A phenylalanine on a loop of the target, followed by a proline, offers a hydrophobic surface for a binder to close around. The target is a 1,4-alpha-glucan branching enzyme from Acidobacteriota, possibly just one domain of it, and the binder is a nanobody. All structures and binding effects here are computed estimates that still need experimental confirmation.

Target: MAQSEGLTHTTTDHDEIRHWAEQRGARPARVKSASHRQGHAGMIGLQFPGFPVDELLQPISWDEFFAEFEKNKLALTYQETTVGGLKSNFNKLVTRKGM

Starting nanobody: DVQLVESGGGLVQAGGSLRVSCAASGRTESIAFMGWFRQAPGKEREFVAAIRLSGGRKYYADSVKGRFTISRDSAKNTVYLQMNSLKPEDTAVYYCAALLLRLNSDSGTFTLENYWGQGTQVTVSS

Here is the predicted structure of the unmutated complex.
């Protein structure tokens, strides 16, 4: 039926982001692009445990993640819980101006 | 939204075989992987097998290598798990899962989304 939530939050606070991610076992990562090898840093995001995504994603440090996060003026929109009350992995990195 | 429906679970004697299937429907174009996880009573959900939809590469947990085979019917958005040489330790609810990878070039970021089926019980009697 209609779901009226889970509340989403948008933040630029690095500790908040790291805490939210680590509660879910998530790690910062970048995309490995088979077609883009010429000095491309790759897209960043959060990698959750489960599927064997090691050929798609490369782990990076939180320092590297937040360096790119600030360089591109990003924010994290995230959800704490699903409508069922379980921890949600929903997140999206957006530009601060595109909000 | 992606919906996943499993079928094919049941009761089988040790040493036997069973095939489970999972059909995906809805907005399936961004699915990067489809696969199977399982959860036995009192244990954490664990990875079993996956297939990458681009290129068809297959992945298996060490505990099932050589006994289980994942395959895909791309025309039907359906994956199968053929489980041979079953052991009592394979008893679990088997969950179909899909992993969607969405790339957002505007922000230079990616998003992963997991979708899960409701599960199908596999019971291996000794």
């Amino acid at each position: 039926m209609a779901q009226s939530e889970g509340l989403t939050h948008t933040t630029t606070d690095h500790d908040e982001i790291r805490h939210w991610a680590e509660q879910r076992g998530a790690r910062p990562a970048r995309v490995k692009s088979a077609s883009h090898r010429q000095g491309h840093a790759g897209m960043i995001g959060l990698q959750f445990p489960g599927f064997p995504v090691d050929e798609l994603l490369q782990p990076i440090s939180w320092d590297e993640f937040f360096a790119e996060f600030e360089k591109n003026k990003l924010a994290l929109t995230y959800q704490e819980t699903t409508v069922g009350g379980l921890k949600s992995n929903f997140n999206k990195l957006v530009t601060r101006k595109g909000m | 939204d992606v919906q996943l429906v499993e079928s094919g679970g049941g009761l089988v004697q040790a040493g036997g075989s069973l095939r489970v299937s999972c059909a995906a429907s809805g907005r399936t174009e961004s699915i990067a992987f489809m696969g199977w996880f399982r959860q036995a009573p009192g244990k954490e959900r664990e990875f079993v097998a996956a297939i990458r939809l681009s290129g068809g590469r297959k992945y298996y947990a060490d505990s099932v290598k050589g006994r289980f085979t994942i395959s895909r019917d791309s025309a039907k958005n359906t994956v199968y798990l053929q489980m041979n040489s079953l052991k009592p330790e394979d008893t679990a609810v088997y969950y179909c899962a899909a992993l969607l990878l969405r790339l957002n070039s505007d922000s230079g970021t990616f998003t992963l989304e997991n979708y899960w089926g409701q599960g199908t019980q596999v019971t291996v009697s000794s």

Numbering runs sequentially along each chain, not by an antibody scheme. The starting design, which is the first lead, surrounds the target's Phe51 and Pro52 with framework and CDR side chains, while its CDR3 also reaches the strands around the target's Ile44. Every replacement is made in the binder.

## Round 1: Y59S

The Y59S variant is expected to keep the affinity of the current lead. In CDR2, Tyr59 lies against the target's Pro52 and Glu55 and hydrogen-bonds to the glutamate. Serine only grazes Pro52. The lost bond seems dispensable, perhaps because the binder's Arg52 and Arg57 already pair with Glu55. The lead keeps Tyr59.

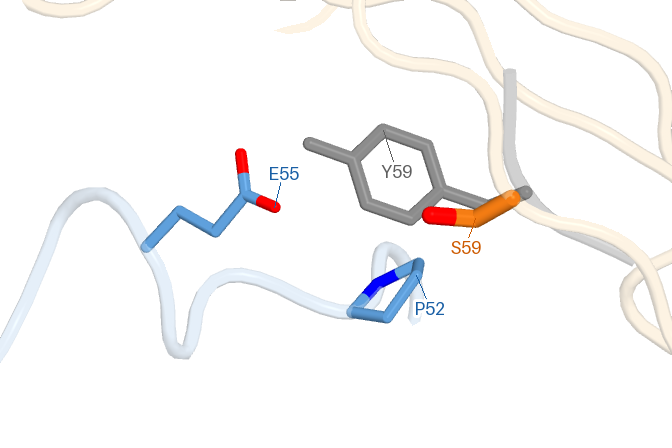
Y59S beside the target's Pro52 and Glu55, with the old side chain gray, the new one orange and target residues blue. The close-ups each come from a single predicted structure, whose polar contacts are dashed; the text counts only contacts that most of the models share.

## Round 2: L99Y

Flag on L99Y: a large predicted affinity loss. Leucine and tyrosine at this CDR3 position both contact the target's Phe51, so the contacts do not explain the drop. A bulky ring with a polar tip may fit poorly here. Leu99 stays.

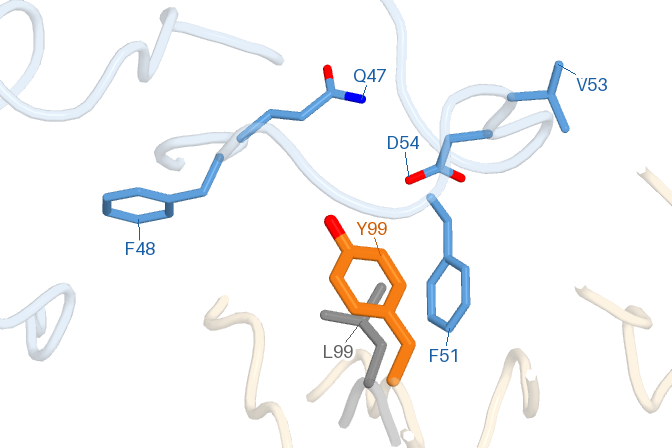
L99Y with the target's Phe48, Phe51 and Val53.

## Round 3: F110Y

With the current lead as the baseline, F110Y sharply lowers modelled affinity. Phe110 of CDR3 nestles among the target's Ala29, Arg30, Val31, Ile44, Gly45, Leu46 and Leu57, and its backbone hydrogen-bonds to that of Ile44. Tyrosine meets only Met43, the binder shifts, and its Gly108 also loses a backbone bond to Ile44. The largely nonpolar pocket appears unable to accept an added hydroxyl. Phe110 is retained.

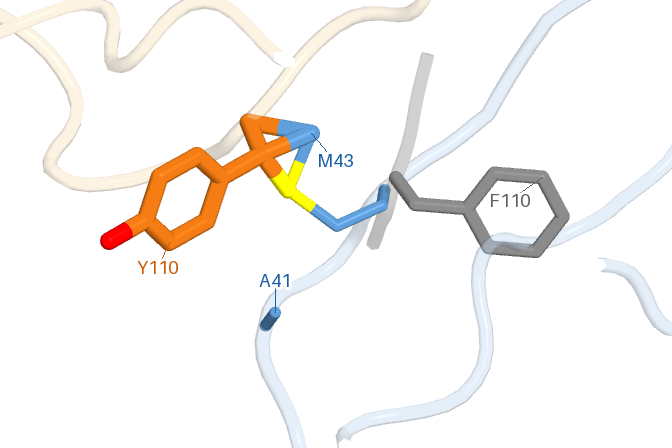
F110Y near the target's Ala41 and Met43, with the old binder laid onto the new pose.

## Round 4: G35N

Against the current lead, G35N is predicted to make a much poorer binder. Gly35 of CDR1 only brushes the target's Phe51. With asparagine, the complex has no reliable predicted arrangement, so its contacts cannot be read. A polar amide may be unwelcome beside that ring. Gly35 stays.

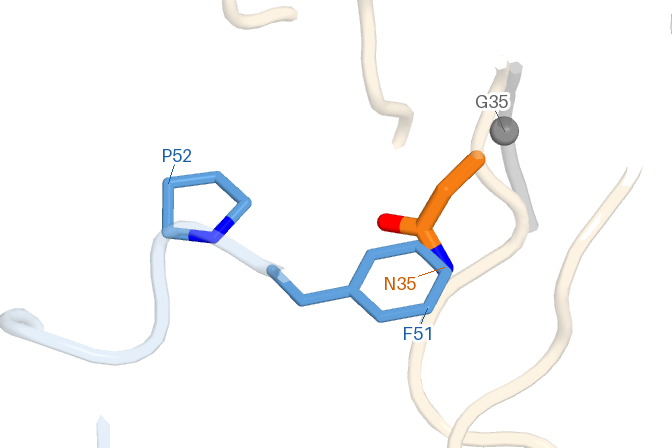
G35N near the target's Phe51 and Pro52, with the variant laid onto the earlier design's pose.

## Round 5: N104Y

In the prediction, N104Y looks like neither a better nor a worse binder than the current lead. Asparagine and tyrosine at this CDR3 position both skim the target's Met43, so the ring finds little to bury itself against. It is not adopted.

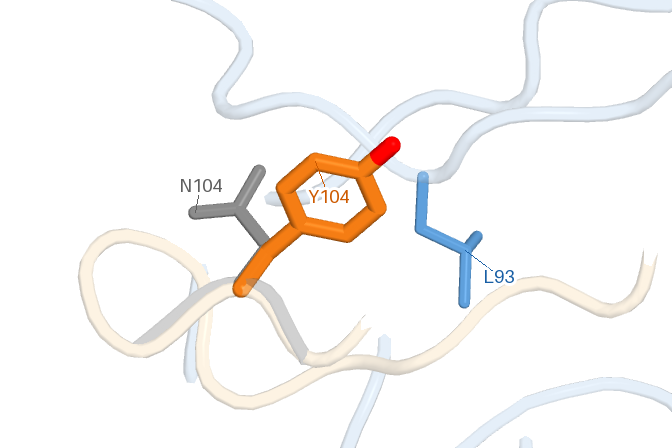
N104Y with the target's Leu93.

## Round 6: L99V

For L99V, predicted binding worsens, though less than with tyrosine. Valine still touches the target's Phe51, but it is shorter than leucine and may cover the ring less fully. Losses with both a larger and a smaller residue suggest a close fit for Leu99, which remains.

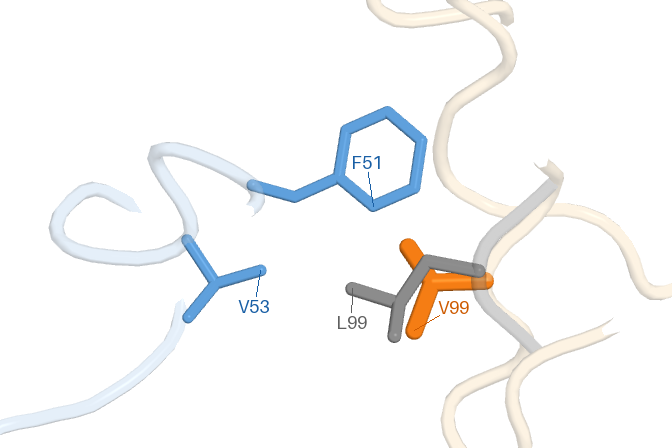
L99V with the target's Phe51 and Val53.

## Round 7: F110P

The F110P variant is expected to lose much of the current lead's affinity. Proline leaves the pocket for the target's Met43, the binder moves, and the backbone bonds from its positions 108 and 110 to the target's Ile44 vanish. Proline has neither the reach of phenylalanine nor a backbone NH, and either lack could matter. It is set aside.

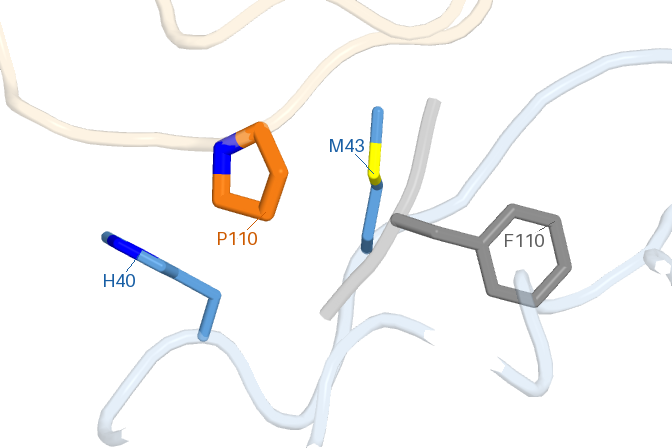
F110P near the target's His40 and Met43, with the old binder laid onto the new pose.

## Round 8: T109M

Flag on T109M: a large computed drop in affinity. Thr109 sits between the CDR3 residues that bond to the target's Ile44, and itself contacts Ile44, Leu74 and Leu93. Methionine instead meets the target's Gly42, Met43 and Asn72 as the binder repositions. The long side chain probably does not fit where threonine does, and the lead is unchanged.

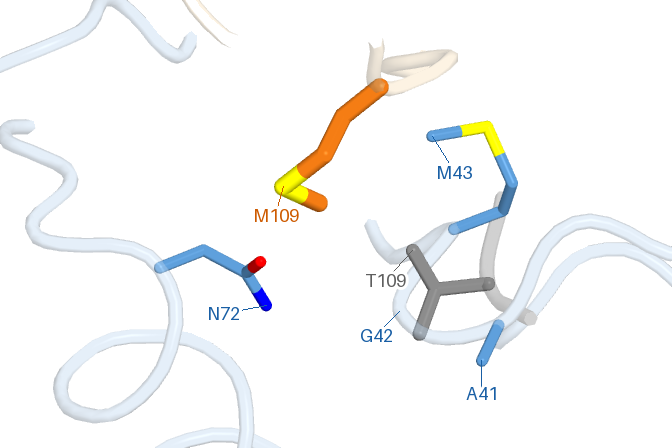
T109M with the target's Gly42, Met43 and Asn72, the old binder laid onto the new pose.

## Round 9: G35Y

Relative to the current lead, G35Y keeps predicted affinity at baseline. Unlike glycine, tyrosine makes full contact with the target's Phe51 and Pro52. Meanwhile the binder's Phe33 and Ala50 lose Phe51, and its Asn114 gains it. The ring seems to trade old packing for new without net benefit, so Gly35 stays.

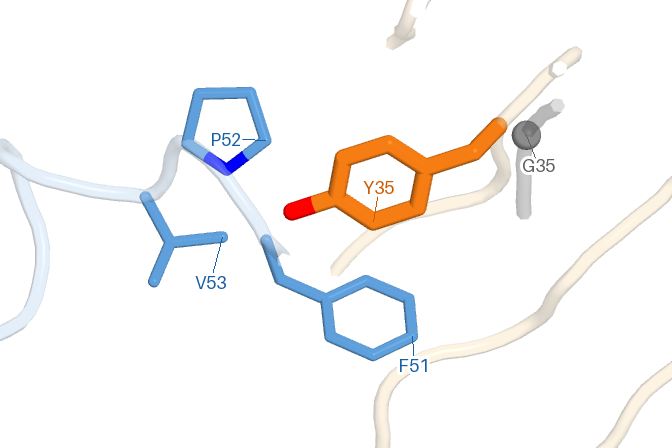
G35Y with the target's Phe51, Pro52 and Val53.

## Round 10: D106Y

D106Y is predicted to bind about as well as the current lead. Aspartate and tyrosine at this CDR3 position each make only glancing contact with the target's Thr95. Neither charge nor bulk seems to count for much at this edge, and Asp106 remains.

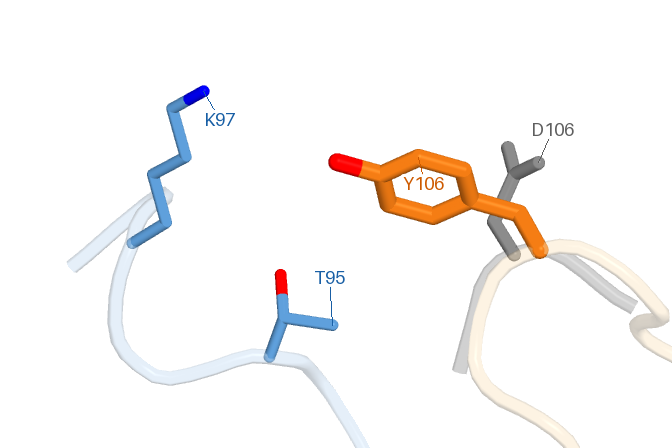
D106Y with the target's Thr95 and Lys97.

## Round 11: A50M

The A50M variant looks like a far worse binder than the current lead in the model. Ala50 of CDR2 rests against the target's Phe51 and Pro52. Methionine touches both too, but the complex rearranges: the binder's Phe33 and Ala97 lose Phe51, and its Gly108 loses the bond to Ile44. The extra bulk probably wedges the surfaces apart. Ala50 is kept.

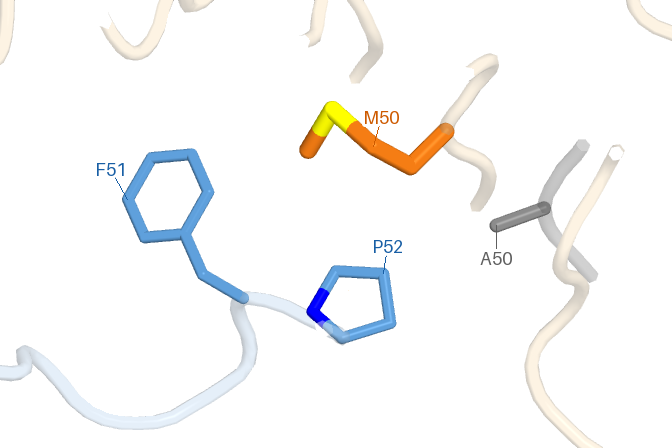
A50M with the target's Phe51 and Pro52.

## Round 12: T109R

With T109R, computed binding worsens greatly. Arginine gives up threonine's contacts with the target's Ile44, Leu74 and Leu93, lying against Met43 and forming a salt bridge with Glu68 in a displaced complex. The new charge pair apparently cannot repay the lost fit. Thr109 stays.

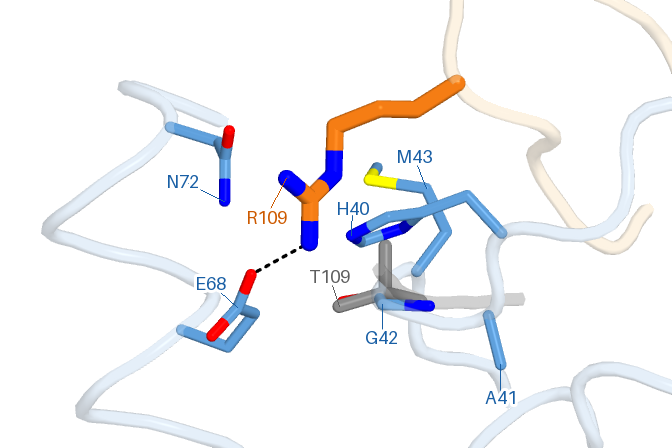
T109R with the target's Met43, Glu68 and Asn72, the old binder laid onto the new pose.

## Round 13: F110A

The F110A variant is expected to lose affinity heavily. Alanine contacts only the target's Met43, the binder shifts, and the backbone bonds to Ile44 disappear again. Since alanine keeps a normal backbone, this suggests that the seated phenyl ring holds the loop in place for those bonds. Phe110 remains.

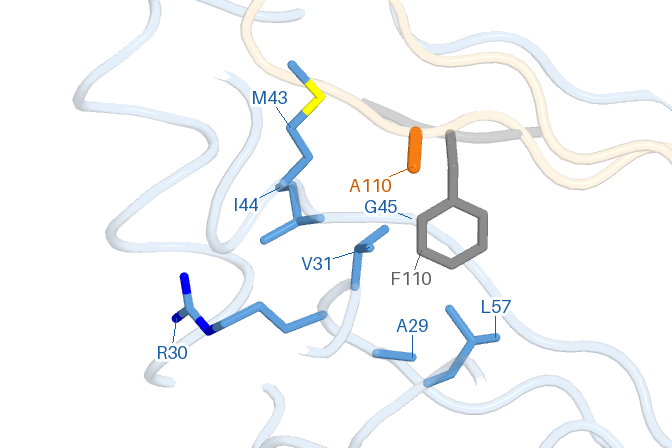
F110A with the target's Ala29, Val31, Met43, Ile44 and Leu57.

## Round 14: G35L

Flag on G35L: a steep predicted loss of affinity. Leucine presses on the target's Phe51, which glycine only brushes, but the binder moves and its Phe37 and Ala50 lose contact with Gly50 and Phe51, respectively. Size alone is no explanation, since tyrosine is tolerated. A flat ring may fit where branched side chains do not. Gly35 stays.

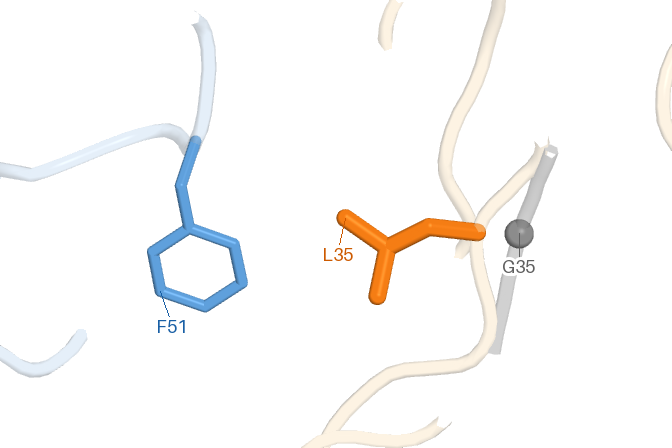
G35L with the target's Phe51, the old binder laid onto the new pose.

## Round 15: Y59I

Taking the current lead as the baseline, Y59I leaves modelled affinity about level. Isoleucine keeps tyrosine's contact with the target's Pro52 but cannot hydrogen-bond to Glu55. As with serine, that bond appears to add little. The lead keeps Tyr59.

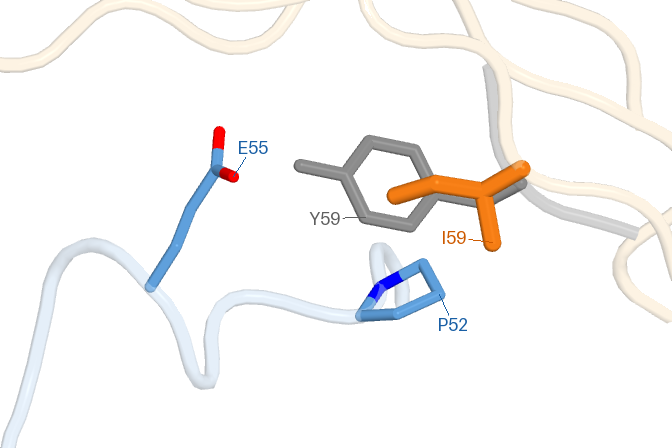
Y59I with the target's Pro52 and Glu55.

## Round 16: T109I

Against the current lead, T109I is predicted to give a much poorer binder. Isoleucine keeps the target's Leu74 and Leu93 and loses only Ile44, a modest change that does not account for so large a drop. Threonine's compactness or its hydroxyl may matter, and it is retained.

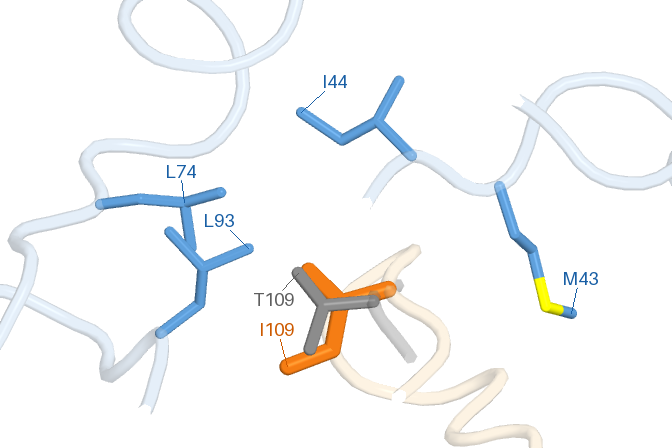
T109I with the target's Ile44, Leu74 and Leu93.

## Round 17: L112Q

By prediction, L112Q looks like a better binder than the current lead. Leu112 of CDR3 is only loosely in touch with the target's Leu46, Gln47, Phe48 and Leu57. Glutamine lies against Phe48 and hydrogen-bonds to its backbone, while the binder's Leu101 gains contact with Leu57. The amide probably helps by satisfying a backbone group that leucine cannot. This variant becomes the current lead.

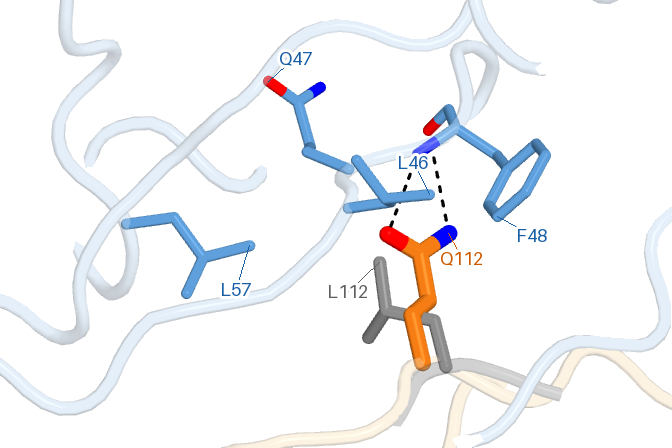
L112Q with the target's Leu46, Gln47, Phe48 and Leu57.

## Round 18: T109E

For T109E, predicted binding worsens relative to the lead carrying Gln112. In that lead, Thr109 contacts the target's Leu74 and Leu93. Glutamate exchanges Leu74 for Val94, and the binder's Ala50 loses the target's Pro52. A longer, charged side chain probably suits this nonpolar patch poorly. Thr109 stays.

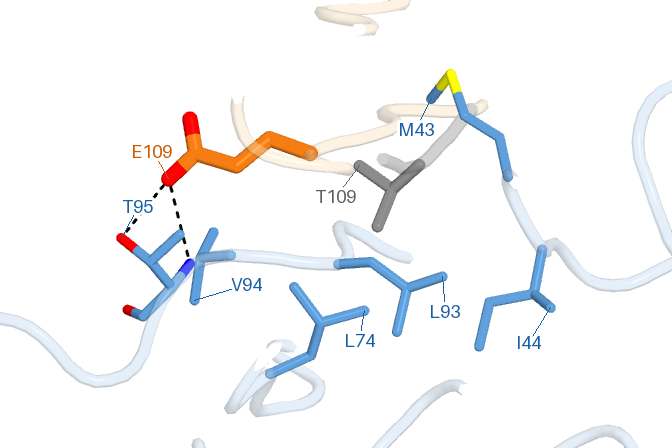
T109E with the target's Leu74, Leu93 and Val94.

## Round 19: F33M

The F33M variant is expected to gain affinity over the current lead. Phe33 of CDR1 contacts the target's Phe51, Pro52, Val53 and Leu56, and methionine keeps all but Val53. The contacts do not explain the gain, though a flexible hydrophobic chain may follow the loop more comfortably than a rigid ring. Met33 is carried forward.

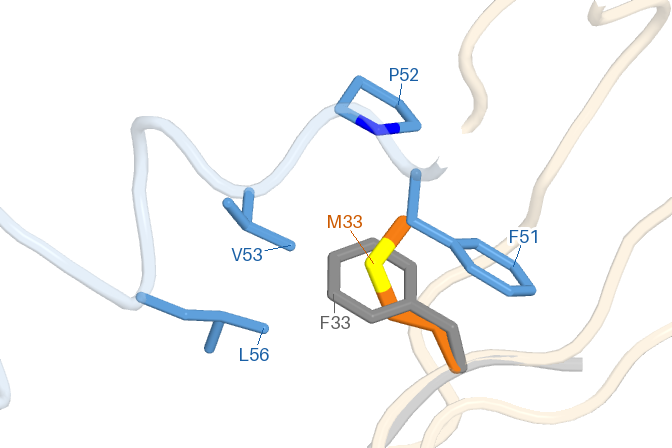
F33M with the target's Phe51, Pro52, Val53 and Leu56.

## What the target wants

The best design overall is F33M/L112Q, predicted to bind better than the start and with a confidently modelled interface.

Final nanobody: DVQLVESGGGLVQAGGSLRVSCAASGRTESIAMMGWFRQAPGKEREFVAAIRLSGGRKYYADSVKGRFTISRDSAKNTVYLQMNSLKPEDTAVYYCAALLLRLNSDSGTFTQENYWGQGTQVTVSS

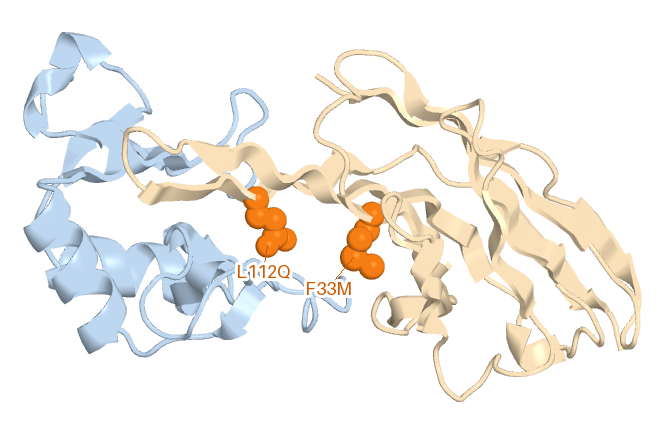
The whole final complex, with the target pale blue, the binder pale orange and the side chains that differ from the start as orange spheres.

The predictions favor a close hydrophobic fit around the target's Phe51 and Pro52, with methionine at binder position 33, a small alanine at 50 and leucine at 99. Position 35 accepts glycine or tyrosine, but not asparagine or leucine. The binder's Phe37, Phe47 and Ala97 complete this surface, and its Arg52 and Arg57 pair with the target's Glu55, though none of these is tested.

On the neighboring strands, the predictions favor phenylalanine at binder position 110 to fill the pocket by the target's Val31 and Leu57 and support the backbone bonds to Ile44. They also favor a compact threonine at 109 and a glutamine at 112 that bonds to the backbone of the target's Phe48. Binder positions 59, 104 and 106 tolerate the replacements tried without predicted benefit. The changes to avoid are a hydroxyl on the ring at 110 or loss of that ring, larger or charged side chains at 109, added bulk at 50, and tyrosine or valine at 99.